A binder for this site had to pair oily and charged groups side by side. The target, a DUF6968 family protein from Luteibacter, offered a helix with leucine and methionine among its acidic and basic residues, flanked by a strand and a proline-rich tail. Covering the greasy patches could displace water profitably, but any charge buried along with them would need a partner.

Target sequence: MDNLMELGRVIASRSFESERGSIELLIGLPRPYDDGTDYFCPFQLRGIGDEKVRSAGGVDALQALILGIDRAAMYLSGTPEVRDGRLTFLGNLGIGFGPPTP

The starting binder, a helical miniprotein of 87 residues: MTILEKLLNGTLSPEEKELVLEILDRMLERAERYSSRRARKRIADSYTQALADHLGGETPSDEPFDDVDEVFARLRRIKRRLVAEAQ

The predicted pose of the binder on its target:
């Protein structure tokens, strides 16, 4: 069982502030799929959205981690909190990582 | 309906078009670094999941794509259309 719905061991996190409270990104340790050499990197956003554990797959742990961070950044960038300039990290607008937003 | 069908057939708001273009640009830029079909499939999967996070729609979760080149061709066509519509 790949346990894609389980966050597992948290290896990194970041907290954000919004008008509605704290938001936290949690990055889980990349783990191999049950039957292969490929990996998945679980992540979760708490305090925003549906709080589901999501993941990105990769051909190795590094690609899975990179794509997981990218998917998390793109998830946040599309939220009203970020698009409306209402989410901050350490007092600065935005999430402080990932692709630039317009 | 799949995320690709939603992008081909749906009406997107200006904000949604901007987000889709950002995601597709990042996907294509990252995919240029790999010739391996396996690695490119992982990129396409991740970025279509990112699109579905905002637009809804079914994704091929962890199931293999039959033809990753066809997926990229469809995504490039969608990008070209959206760029033209933004003019």
């Amino acid at each position: 069982m790949d346990n894609l719905m389980e966050l597992g061991r948290v290896i990194a996190s970041r907290s954000f502030e919004s008008e509605r409270g704290s938001i936290e990104l949690l990055i889980g340790l990349p783990r191999p799929y049950d039957d292969g050499t490929d990996y998945f990197c679980p992540f979760q956003l708490r305090g925003i959205g549906d709080e589901k554990v999501r993941s990105a797959g990769g051909v190795d742990a590094l690609q899975a981690l990179i794509l997981g961070i990218d998917r998390a950044a793109m998830y946040l960038s599309g939220t009203p909190e970020v698009r409306d300039g209402r989410l901050t990290f350490l007092g600065n607008l935005g999430i402080g990582f990932g692709p630039p937003t317009p | 309906m799949t995320i690709l069908e939603k992008l081909l057939n749906g009406t997107l708001s200006p904000e949604e078009k901007e987000l889709v273009l950002e995601i597709l640009d990042r996907m294509l830029e990252r995919a240029e670094r790999y010739s391996s079909r396996r690695a490119r499939k992982r990129i396409a999967d991740s970025y279509t999941q990112a699109l579905a996070d905002h637009l809804g729609g079914e994704t091929p979760s962890d199931e293999p794509f039959d033809d990753v080149d066809e997926v990229f061709a469809r995504l490039r066509r969608i990008k070209r259309r959206l760029v033209a519509e933004a003019q």

All structures here were computed rather than measured, and every effect rests on how a structure prediction model scored the interface. Each step edited the baseline, the best binder so far, and was compared with it.

The first step, Glu15Asp/Asp62Gln, left predicted binding essentially unchanged. Binder Glu15, on helix 2, had rested against target Arg83, which the shorter aspartate only grazed. Loop position 62 had no lasting contact in either form. The baseline stayed.

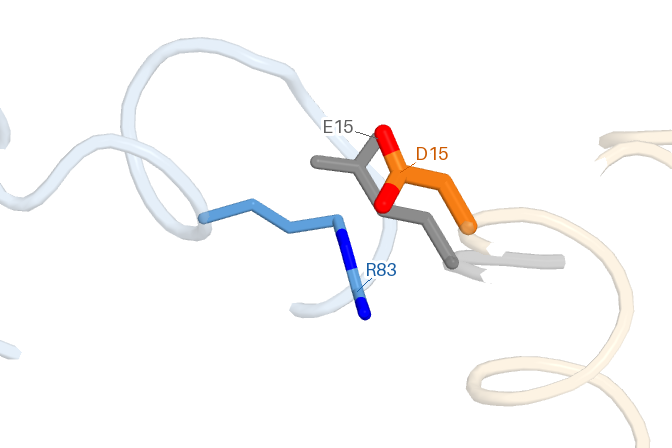
Glu15Asp near target Arg83, with the old side chain gray, the new one orange and target residues blue. The close-ups each come from a single predicted structure, whose polar contacts are dashed; only those that persist from model to model count as bonds in the text.

Asp53Ser/His54Leu, on helix 3, was strongly disfavored by the calculation. Binder Asp53 had formed salt bridges with target Arg54 and Arg71, while His54 had hydrogen-bonded to the backbone of target Met74. Serine carries no charge and leucine no polar group, and these links disappeared, although their separate costs could not be told apart.

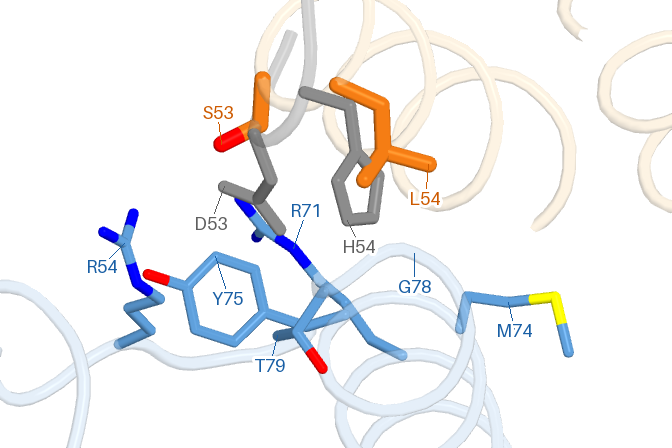
Asp53Ser/His54Leu with target Arg54, Arg71, Met74 and Tyr75.

Predicted binding was reduced by Glu18Asp/Arg38Asn/Gln49Tyr/Asp62Met. The binder lost salt bridges from position 18 to target Arg83 and from position 38 to target Asp38. Its Tyr49 still lay against target Arg71, without glutamine's hydrogen bond. Lost charge pairing was a plausible cause.

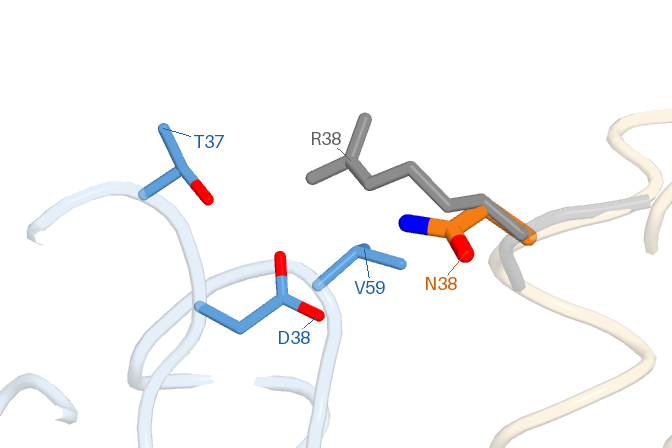
Arg38Asn beside target Thr37, Asp38 and Val59.

Arg38Gln/Arg42Lys was computed to be highly unfavorable, and the model could not place the binder reliably. Both helix 3 arginines had paired with target Asp38, and Arg42 had also lain over target Gly57 and Gly58. Lysine preserves the charge but lacks the flat guanidinium group, which may have suited that exposed backbone.

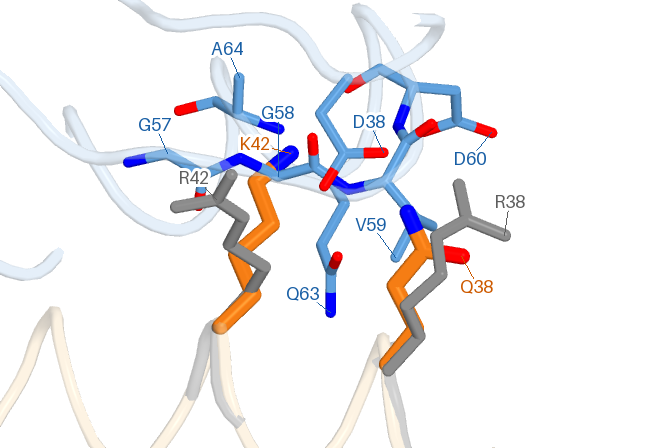
Arg38Gln/Arg42Lys laid onto the baseline pose, near target Asp38, Gly57, Gly58 and Val59.

The calculation disfavored Glu22Trp/Asp62Ile. Binder Glu22 had only skimmed the target's tail, whereas tryptophan covered target Met74, Gly98, Pro99 and Pro100. Meanwhile, binder Arg26 lost target Pro99, and binder Leu19 moved from target Gly78 to Pro99. The ring may have displaced useful packing as it added its own.

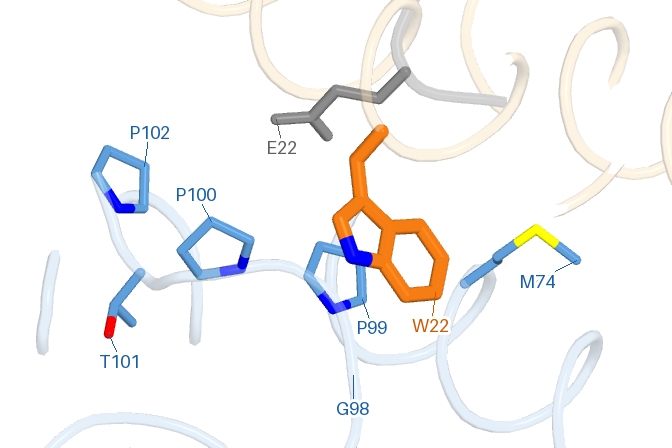
Glu22Trp against target Met74, Gly98, Pro99 and Pro100.

With Glu15Gln/Ile23Val/Arg30His/Gln49Met, predicted binding hardly moved, and the baseline was retained. Binder Val23 still met target Met74. His30 gave up the salt bridge to target Asp70 and leaned on target Leu67, while Met49 touched target Arg71 without a hydrogen bond. Neither polar link appeared essential in this combination.

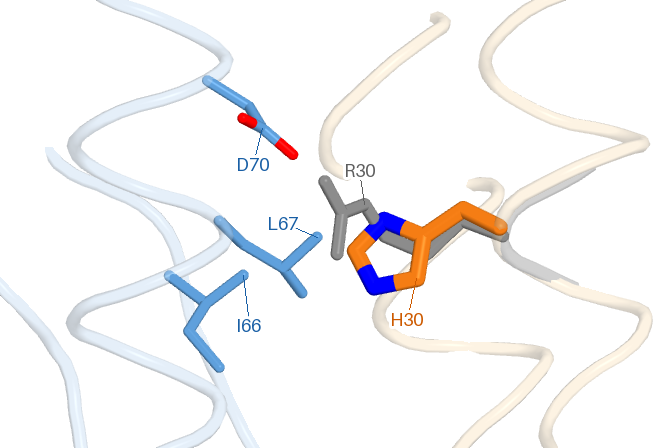
Arg30His near target Ile66, Leu67 and Asp70.

Ile23Leu/His54Leu was computed to be unfavorable. Binder Leu23 kept its contact with target Met74, and Leu54 covered target Tyr75 and Gly78 but could not hydrogen-bond to the Met74 backbone. The decline was milder than with Asp53Ser/His54Leu, hinting that the aspartate had mattered there.

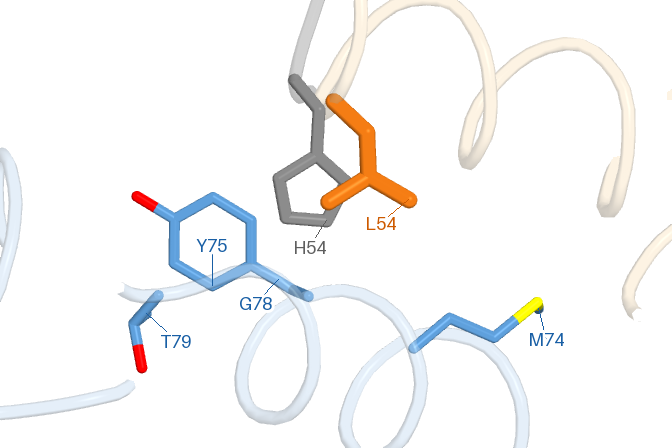
His54Leu beside target Met74, Tyr75, Gly78 and Thr79.

Predicted binding fell sharply with Glu18Phe/Ser46Trp. Binder Phe18 exchanged the salt bridge to target Arg83 for contact with target Pro102. On helix 3, Trp46 spread from target Leu67 across Asp70, Arg71 and Met74, but binder Ile43 lost Leu67 and binder Tyr47 lost its hydrogen bond to Asp70. The bulky ring probably crowded its neighbors.

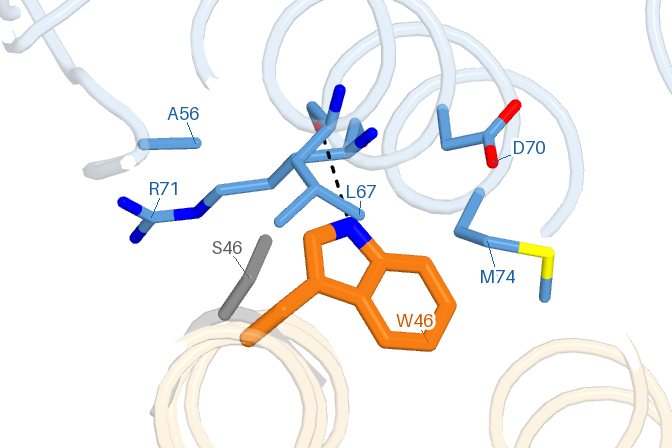
Ser46Trp among target Leu67, Asp70, Arg71 and Met74.

Ile43Lys/Ser46Glu was heavily disfavored by the calculation, with no dependable binding arrangement emerging. Both original side chains had sat against target Leu67. Charged groups are costly to strip of water, and a leucine surface would offer them little in return.

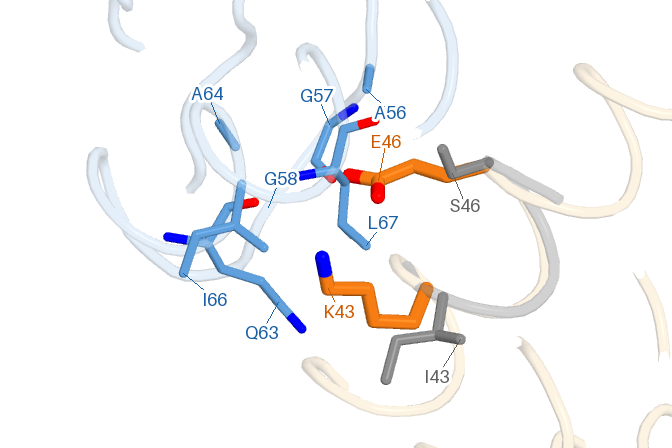
Ile43Lys/Ser46Glu laid onto the baseline pose, near target Gln63, Ile66 and Leu67.

For Ser46Asn/Asp53Pro, the computed effect was strongly unfavorable. Binder Asn46 gained a hydrogen bond to the backbone of target Gly57, but Pro53 could not pair with target Arg54 or Arg71. Proline also lacks the backbone NH that a helix uses, so it may have distorted helix 3.

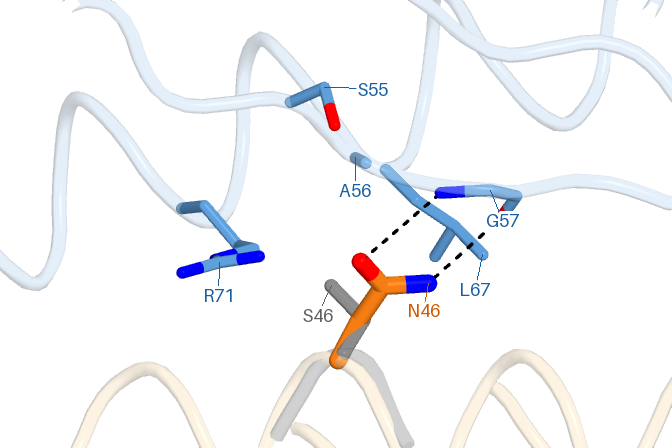
Ser46Asn near target Ala56, Gly57, Leu67 and Arg71.

Leu8Glu/Arg26Lys improved predicted binding and became the baseline. Position 8, on helix 1, had no persistent target contact before or after. On helix 2, Lys26 only brushed target Pro99 and Thr101, where arginine had packed against Pro99. The contacts did not explain the gain.

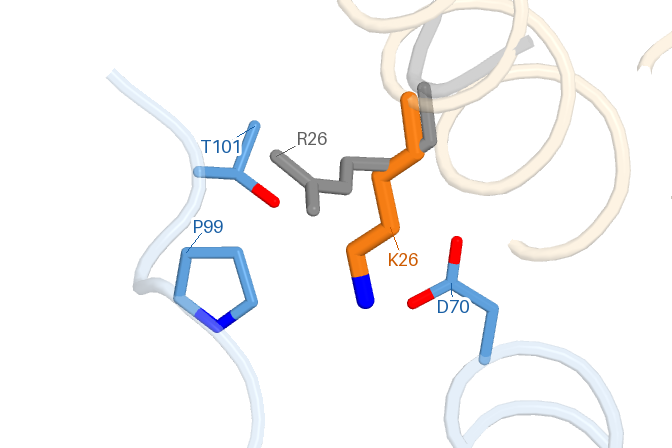
Arg26Lys near target Asp70, Pro99 and Thr101.

Glu15Leu/Arg42Val greatly reduced predicted binding. In this baseline, binder Glu15 had formed a salt bridge with target Arg83, which leucine could not keep. Val42 retained only target Gly58, losing Gly57 and the salt bridge to target Asp38. Because position 15 had tolerated earlier edits, the arginine was the likelier loss.

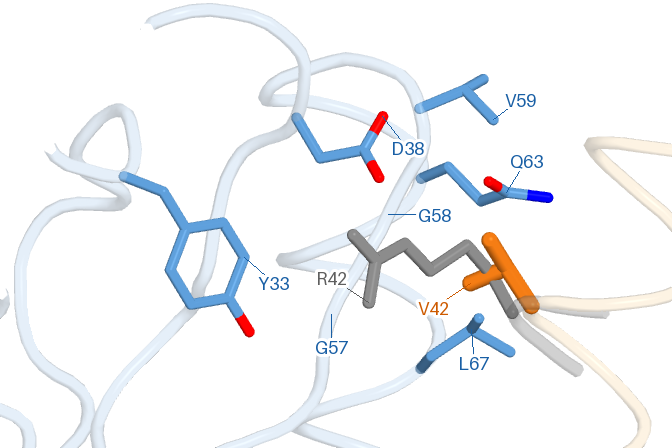
Arg42Val near target Asp38, Gly57 and Gly58.

The calculation strongly disfavored Ile23Glu/Arg30Met/Tyr34Phe/Arg38Lys and gave no trustworthy placement for the binder. These edits put a charge where isoleucine had met target Met74, removed the salt-bridge partner of target Asp70 and altered one for target Asp38. The cause could not be isolated.

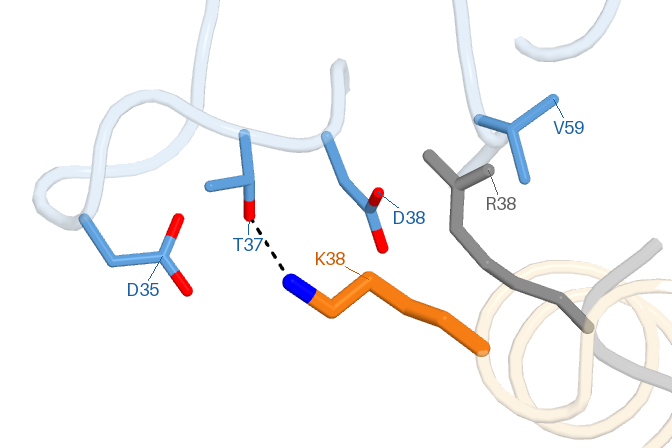
Arg38Lys beside target Thr37, Asp38 and Val59.

Gln49Ala/His54Ile was computed to be roughly neutral, so the baseline stood. Binder Ala49 still touched target Arg71, and Ile54 kept target Gly78, but both hydrogen bonds were gone. The histidine's bond to target Met74 thus looked dispensable, and its loss alone was a poor explanation for the leucine variants.

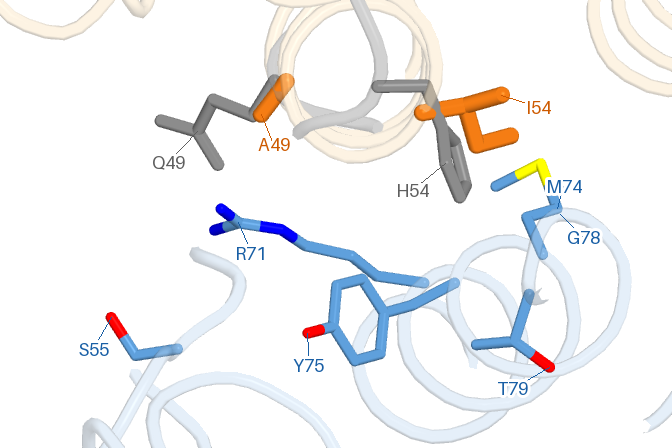
Gln49Ala/His54Ile with target Arg71, Met74, Tyr75 and Gly78.

Gln49Met/Asp53Ser brought a large drop in predicted binding and left the binder's position uncertain. Methionine at 49 had been tolerated in an earlier combination, so suspicion fell on losing binder Asp53, whose carboxylate had joined target Arg54 on the strand to Arg71 on the helix.

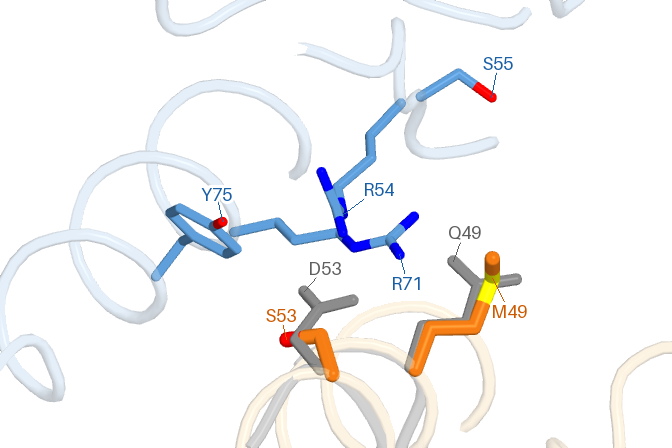
Gln49Met/Asp53Ser laid onto the baseline pose, near target Arg54, Arg71 and Tyr75.

Tyr34Gln/Ser46Thr was favored by the calculation and carried forward. Loop position 34 had no stable target contact in either form. Binder Thr46 lay against target Leu67 as serine had, and its added methyl group may have filled that space better without crowding it, though the two edits were not separated.

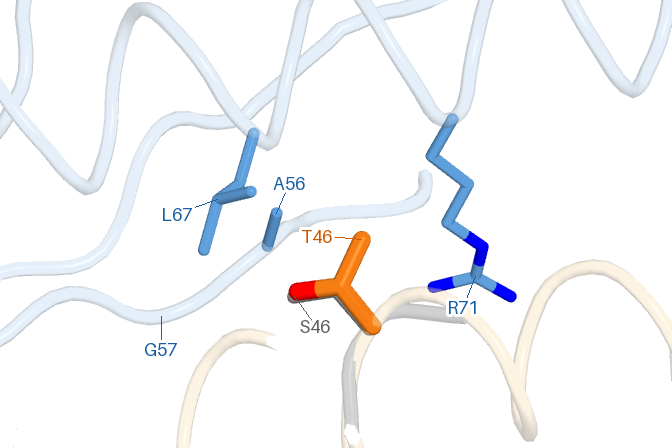
Ser46Thr near target Ala56, Gly57, Leu67 and Arg71.

Predicted binding improved with Pro14Arg/Glu29Trp/Gln34Tyr/Ile43Val, which became the baseline. On helix 2, Trp29 extended glutamate's contact with target Pro100 to Pro102, and binder Lys26 settled against target Pro100 and Thr101. The restored Tyr34 met target Gln63, Val43 kept target Leu67, and Arg14 made no lasting contact. Aromatic rings pack well on prolines, a plausible contribution, but the credit belonged to the set.

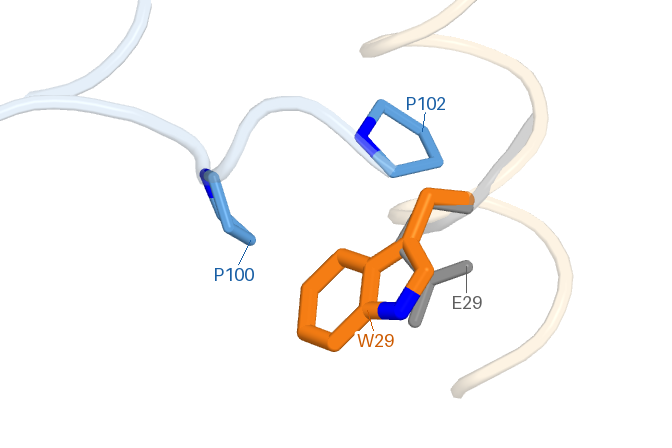
Glu29Trp beside target Pro100 and Pro102.

That design was the best overall, with a confidently modelled interface and predicted binding far above the start. It carried Leu8Glu/Pro14Arg/Arg26Lys/Glu29Trp/Ile43Val/Ser46Thr.

Final sequence: MTILEKLENGTLSREEKELVLEILDKMLWRAERYSSRRARKRVADTYTQALADHLGGETPSDEPFDDVDEVFARLRRIKRRLVAEAQ

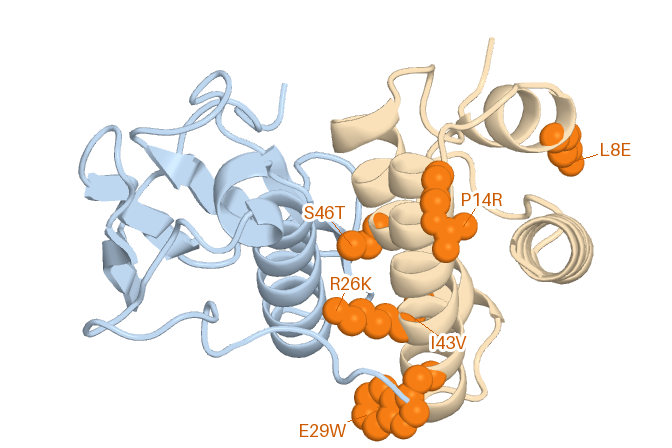
The final complex, with the target pale blue, the binder pale orange and side chains that differ from the start as orange spheres.

The predictions favored a binder with charged anchors along helix 3: an aspartate at 53 for target Arg54 and Arg71, and arginines at 38 and 42 for target Asp38. Between these, target Leu67 suited compact, uncharged side chains, valine or isoleucine at 43 and threonine at 46. Target Met74 suited a branched aliphatic residue at 23, and the proline-rich tail accommodated lysine at 26 and tryptophan at 29. Binder positions 15 and 49 were more forgiving, and 54 accepted isoleucine.

Since edits always came in groups, these preferences remained inferences. The calculation disfavored variants that replaced the anchors, even with lysine for arginine, put charges against target Leu67 or Met74, or placed tryptophan at binder position 22 or 46, where new contacts came at the expense of existing ones.